A nanobody against a Paenibacillus CDI immunity protein

The starting design was a nanobody modelled against a helix and nearby loops of a CDI immunity protein domain-containing protein from Paenibacillus. Both chains are numbered sequentially, without antibody numbering conventions.

Target: MSNENTYEKKLIDLYYFAIGDGNFIKALEKYCNGQGFGNEHIWCLFSGELEEWEEGYFGENGVCYFFDHPAVDEDVTIVLDYPTFYGYLKEASEAYLLQHSDDKDLVESRLHEIKRKFEII

Starting nanobody: QVQLVESGGGLVQAGGSLRLSCAASGSTIEDDILGWYRQAPGKERELVAAIIADIYLTYYADSVKGRFTISRDNAKNTVYLQMNSLKPEDTAVYYCAALDSSSGRLYWGQGTQVTVSS

Here is the predicted structure of the unmutated complex.
Amino acid sequence: MSNENTYEKKLIDLYYFAIGDGNFIKALEKYCNGQGFGNEHIWCLFSGELEEWEEGYFGENGVCYFFDHPAVDEDVTIVLDYPTFYGYLKEASEAYLLQHSDDKDLVESRLHEIKRKFEII
Amino acid sequence: QVQLVESGGGLVQAGGSLRLSCAASGSTIEDDILGWYRQAPGKERELVAAIIADIYLTYYADSVKGRFTISRDNAKNTVYLQMNSLKPEDTAVYYCAALDSSSGRLYWGQGTQVTVSS
Repeated sequence: MSNENTYEKKLIDLYYFAIGDGNFIKALEKYCNGQGFGNEHIWCLFSGELEEWEEGYFGENGVCYFFDHPAVDEDVTIVLDYPTFYGYLKEASEAYLLQHSDDKDLVESRLHEIKRKFEII
Repeated sequence: QVQLVESGGGLVQAGGSLRLSCAASGSTIEDDILGWYRQAPGKERELVAAIIADIYLTYYADSVKGRFTISRDNAKNTVYLQMNSLKPEDTAVYYCAALDSSSGRLYWGQGTQVTVSS
């Protein structure tokens, strides 16, 4: 039915849905520090949070999202490179600002910091 | 525009059951993510359950898995949360939420109170 990118987008949408509007700014602040954010079952980690010898290491330059059962039939992980992570983050940020326009300068400032930190062109 | 109206909340004894309903009206939500959040006094709003029908995916928070079931009736444009084996810790205002996947817009219901007495 759907291709891999459609399924990936649905899962990333679920990730931001699980964060909700109330935690979006907090999530941005965590990403600025190279740290993941989420709840006990839908969350993410940045590459810099794991060493090569650690369980669950997924490479050097990316963001890994975790979706624990019962969200799917089996535990699911998605690894995004930084440009793809940023693309979805921009979409989520635009959606957030539709209903929180007073945060525009703050959100744009955080996005610039994140883009710079991860050298996204 | 989507409007979401919750019903089915109330006062129930521990161990009891309730079924929450969320009727959607306005624009279609057929490809959306639908879910239930709850917020207890003094706590942050948390996702309890979600359903993404077009990829056959459901999510449940660990605190409710095995006890709560989310379902959808497309003909009635309604989402349900069947809550069994209720505990005092389940006491909260329960909110229906819908994410319109095409616009990214998030819609909220007004909430329905669930109170579980010991």

The target's helix presented Lys10, Asp13, Leu14 and Phe17. The binder surrounded Phe17 with framework residues and all three CDR loops, while its CDR2 also reached the target's Ala71 and Val72. All structures and outcomes here were computed, and no affinity was measured.

The first round made the changes I55M+A97Y. The binder's Ile55, in CDR2, had rested on the target's Tyr7 and Lys10, and Ala97, in CDR3, on Phe17. The pair was predicted to come out far behind the starting design, which remained the current lead. No reliable pose emerged. A tyrosine may have crowded Phe17, but the two changes were not separated.

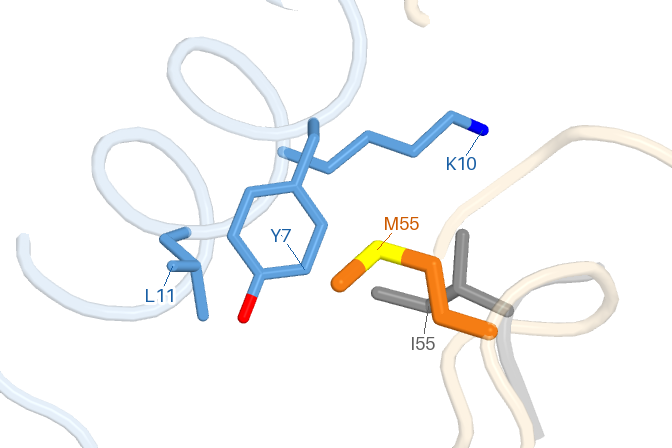
I55M beside the target's Tyr7, Lys10 and Leu11, with the old side chain gray, the new one orange and target residues blue. Here and below, any dashes link polar atoms that lie close in one sampled model; some don't hold up in repeat predictions, and the text doesn't count them.

Next came L34V+L99Y. Leu34, in CDR1, had only grazed the target's Phe17, while Leu99, in CDR3, lay against Asp13 and Phe17. Predicted binding improved, and this became the current lead. Both new residues kept those contacts, and the binder's Ser101 gained a hydrogen bond to Asp13. An aromatic ring plausibly suited Phe17, though Val34 may have contributed.

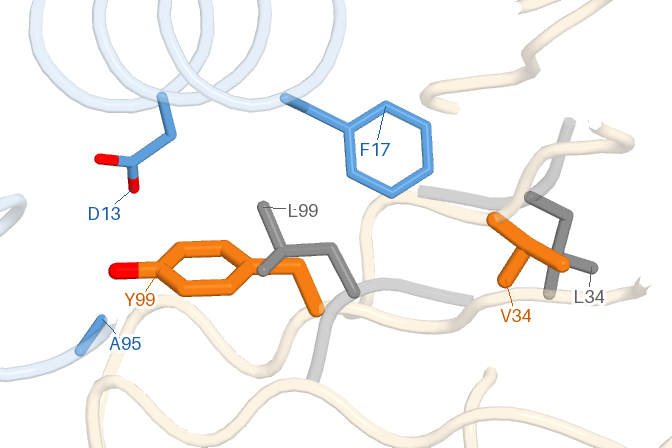
L34V+L99Y with the target's Asp13, Phe17 and Ala95.

Round three tried I33L+I52L. Ile33, in CDR1, had touched the target's Asp13, Leu14 and Phe17, and Ile52, in CDR2, Lys10 and Leu14. The expected effect was neither stronger nor weaker binding, so the lead stood. The leucines kept the same partners, suggesting that either hydrophobic shape would serve.

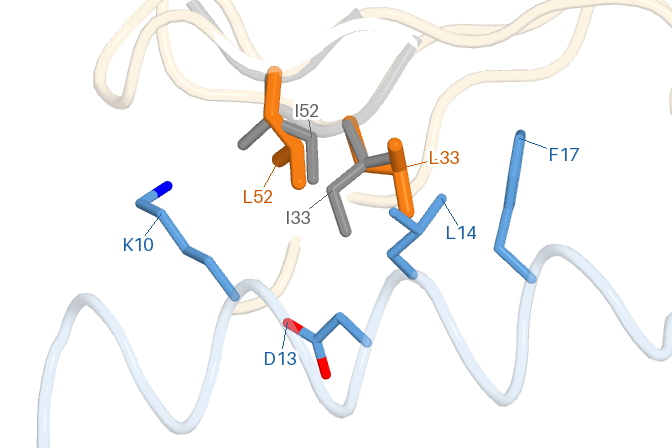
I33L+I52L with the target's Lys10, Asp13, Leu14 and Phe17.

L57F changed a CDR2 leucine that had leaned on the target's Val72. Against the current lead, it was predicted to make a better binder, and it was carried forward. Phe57 reached Leu11, Leu14 and Phe67 as well as Val72. The larger ring probably filled a hydrophobic patch that leucine had left partly uncovered.

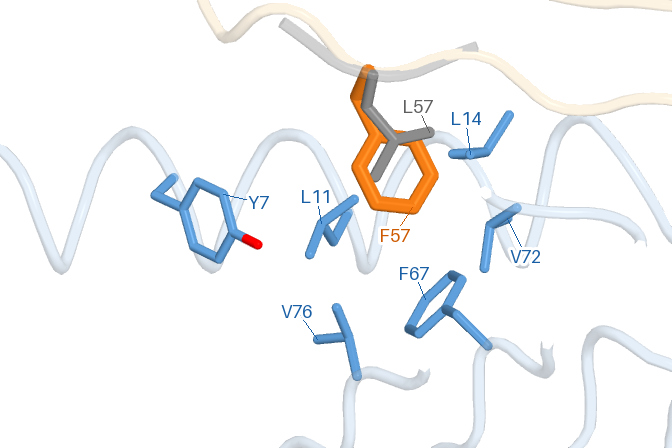
L57F among the target's Tyr7, Leu11, Leu14, Phe67, Val72 and Val76.

Then came D54N+S101W. Asp54, in CDR2, had formed a salt bridge with the target's Lys10, and Ser101, in CDR3, its hydrogen bond with Asp13. The modelled hold loosened greatly, and both changes were dropped. Each new side chain only brushed its former partner. Losing the charge pair was a plausible cause, though the bulky tryptophan could also have hurt.

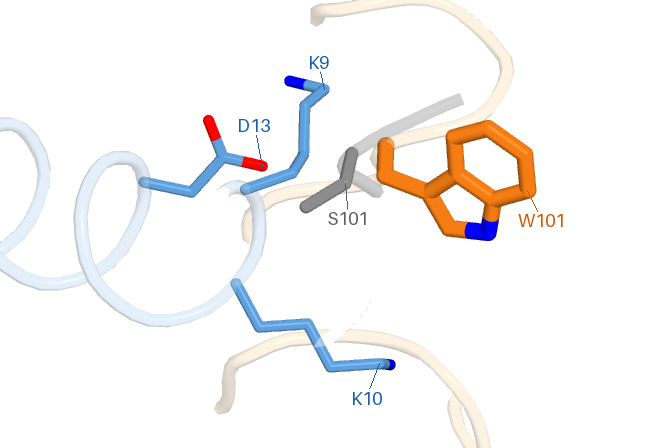
S101W near the target's Lys9, Lys10 and Asp13.

Round six combined I52N+D54N, replacing the isoleucine that lay on the target's Lys10 and Leu14 and the aspartate paired with Lys10. The variant was predicted to fall far behind the current lead and was set aside. Both asparagines barely reached Lys10, and the contact from position 52 to Leu14 vanished. Two setbacks now shared D54N, pointing to the salt bridge without isolating it.

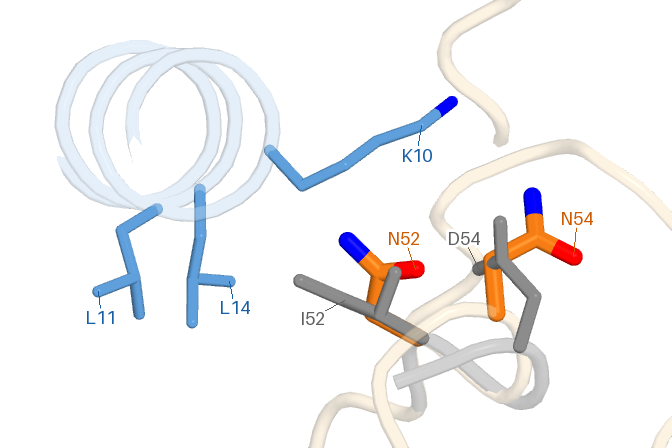
I52N+D54N with the target's Lys10, Leu11 and Leu14.

Y59T replaced a CDR2 tyrosine that had covered the target's Ile42, Ala71 and Val72. Computed binding suffered, so the tyrosine stayed. Thr59 touched Leu14 and Ile42 and hydrogen-bonded to the backbone of Ala71, but no longer packed against Ala71 or Val72. The new bond apparently could not repay the loss of a broad ring.

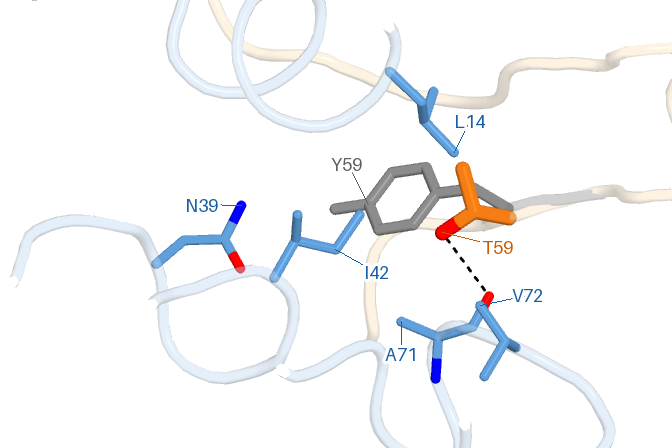
Y59T with the target's Leu14, Asn39, Ile42, Ala71 and Val72.

Round eight tested L106S in CDR3, where leucine had touched the target's Phe17 and made a backbone hydrogen bond to Gln99. The likely effect was no real difference in binding, and the lead was retained. Ser106 kept the bond and gave up Phe17, suggesting that the leucine side chain had added little.

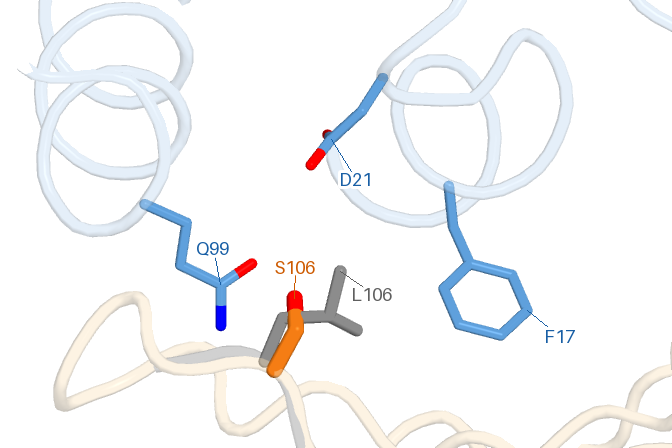
L106S near the target's Phe17, Asp21 and Gln99.

Y59M+Y99H exchanged two tyrosines, one on the target's Ile42, Ala71 and Val72, the other on Asp13, Phe17 and Ala95. The pair was predicted to leave a poorer binder and was not kept. Met59 held only Ile42, while His99 lost Ala95. The shrunken contact at position 59 echoed the threonine result, although histidine may have shared the cost.

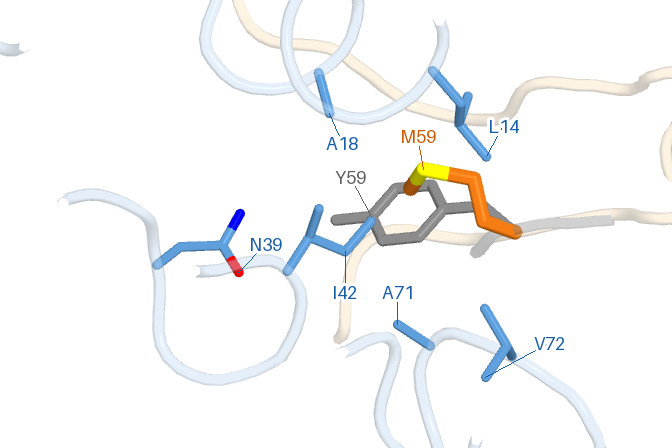
Y59M with the target's Leu14, Ala18, Asn39, Ile42, Ala71 and Val72.

Round ten brought Y99M+L106Y to CDR3. Both old residues had flanked the target's Phe17, with Tyr99 also on Asp13 and Ala95 and Leu106 bonded to Gln99. The predicted grip loosened, leaving the lead in place. Met99 traded Ala95 for Tyr16. Tyr106 touched Phe17 and hydrogen-bonded to the backbones of Tyr16 and Phe17, but lost the Gln99 bond. That loss, or the missing ring at position 99, may have outweighed the gains.

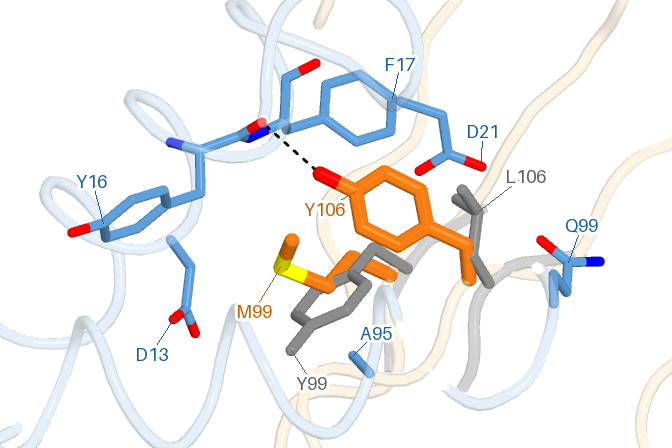
Y99M+L106Y with the target's Asp13, Tyr16, Phe17, Asp21, Ala95 and Gln99.

V34H+L106N followed. Val34 had scarcely met the target's Phe17, while Leu106 lay on it and bonded to Gln99. This variant was predicted to come out ahead, and it became the current lead. His34 remained marginal, and Asn106 kept only the backbone bond. Elsewhere, the binder's Arg105 gained the target's Leu98 and Ile55 shifted from Leu11 to Lys10, while Tyr99 lost Ala95 and Ser101 its bond to Asp13. These contacts did not clearly explain the gain.

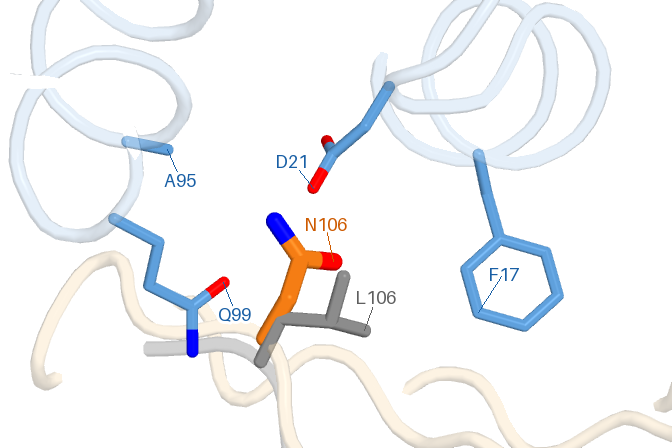
L106N near the target's Phe17, Asp21, Ala95 and Gln99.

G35R put arginine at a CDR1 glycine that had barely met the target's Phe17. Modelled binding suffered badly, and the glycine stayed. Arg35 pressed on Phe17, but the binder's Tyr37 lost both its packing there and its hydrogen bond to that residue's backbone, and Ile33 lost Leu14. The long side chain seemed to displace useful neighbours.

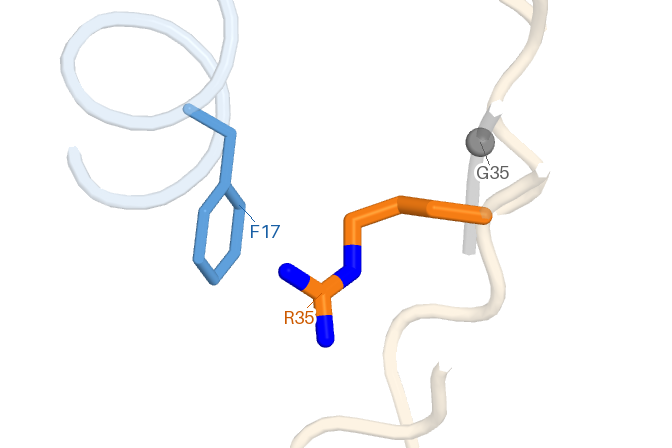
G35R beside the target's Phe17.

Round thirteen tried Y99F, removing the hydroxyl from the ring that lay on the target's Asp13 and Phe17. Binding was expected to be neither stronger nor weaker, and Tyr99 was retained. Phe99 made the same contacts, so the hydroxyl appeared dispensable.

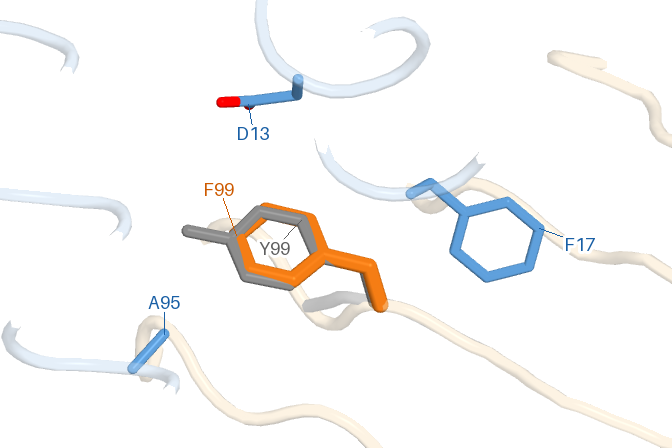
Y99F with the target's Asp13, Phe17 and Ala95.

A50R+T58V changed two CDR2 residues in light contact, Ala50 with the target's Leu14 and Phe17, and Thr58 with Ala71, Val72 and Asp73. The pair was predicted to make a far poorer binder and was discarded. No dependable pose was found. A large, charged arginine probably fitted badly in those hydrophobic surroundings, though valine could not be cleared.

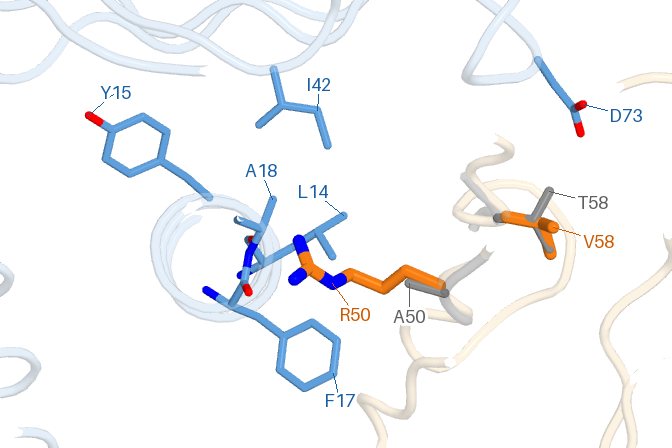
A50R+T58V laid onto the earlier design's pose, with the target's Leu14, Tyr15, Phe17, Ala18, Ile42 and Asp73.

G35E placed glutamate at the glycine bordering the target's Phe17. The computed hold loosened, and the change was dropped. Glu35 lay against Phe17, but the binder's Tyr37 again lost its hydrogen bond, and Ile33 slipped off Asp13 and Leu14. Since both charges had done harm, crowding or the burial of any charge seemed the likely cause.

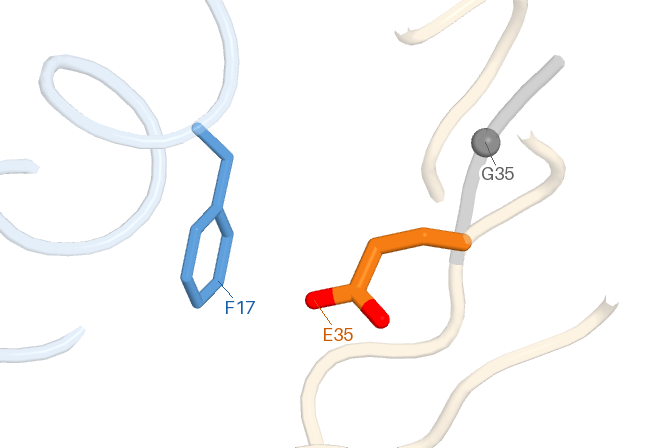
G35E beside the target's Phe17.

Round sixteen made A53P+G104N. Ala53, in CDR2, had no steady target contact, and Gly104, in CDR3, skimmed the target's Ala95 and Leu98. The variant was predicted to come out level with the current lead, which stood. Pro53 also lacked a steady partner, while Asn104 touched Ala95 and hydrogen-bonded to the backbone of Glu91. These peripheral additions apparently bought little.

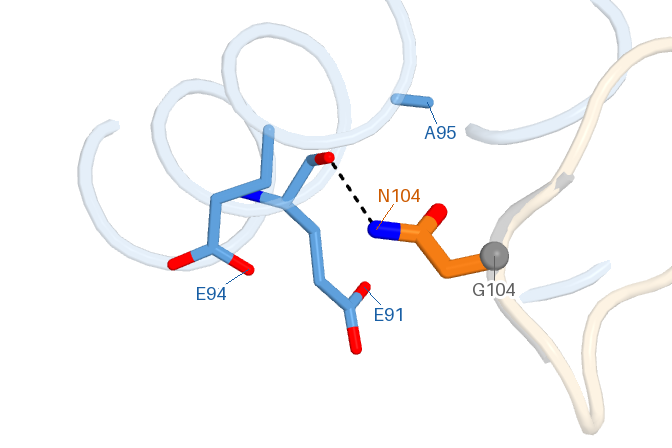
G104N near the target's Glu91, Glu94 and Ala95.

The best design overall was therefore the lead from round eleven, carrying L34H+L57F+L99Y+L106N relative to the start. It had a confidently modelled interface and was predicted to bind far better than the starting design.

Final nanobody: QVQLVESGGGLVQAGGSLRLSCAASGSTIEDDIHGWYRQAPGKERELVAAIIADIYFTYYADSVKGRFTISRDNAKNTVYLQMNSLKPEDTAVYYCAAYDSSSGRNYWGQGTQVTVSS

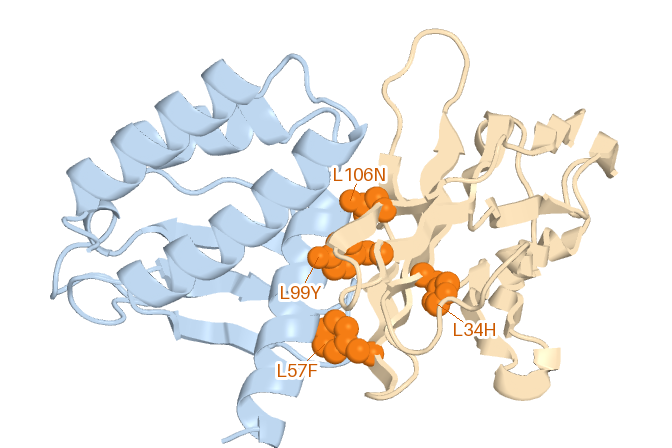
The whole final complex, with the target pale blue, the binder pale orange and side chains that differ from the start as orange spheres.

For this target, the predictions favored close hydrophobic packing around its Leu14 and Phe17. On the binder, that meant isoleucine or leucine at positions 33 and 52, tyrosine or phenylalanine at 99, and Tyr37 bonded to the backbone of Phe17. They also favored rings in CDR2, with Phe57 in the patch formed by the target's Leu11, Leu14, Phe67 and Val72, and Tyr59 across Ile42, Ala71 and Val72. The binder's Asp54 seemed worth keeping opposite Lys10, and position 106 accepted small polar residues that preserved its backbone bond to the target's Gln99.

The predictions argued against long, charged side chains at the binder's Gly35 and, less certainly because those changes came in pairs, against bulk at Ala50 and Ala97. Above all, they favored filling open hydrophobic surface while leaving room for the target's Phe17, since new contacts that displaced established ones often came with weaker predicted binding.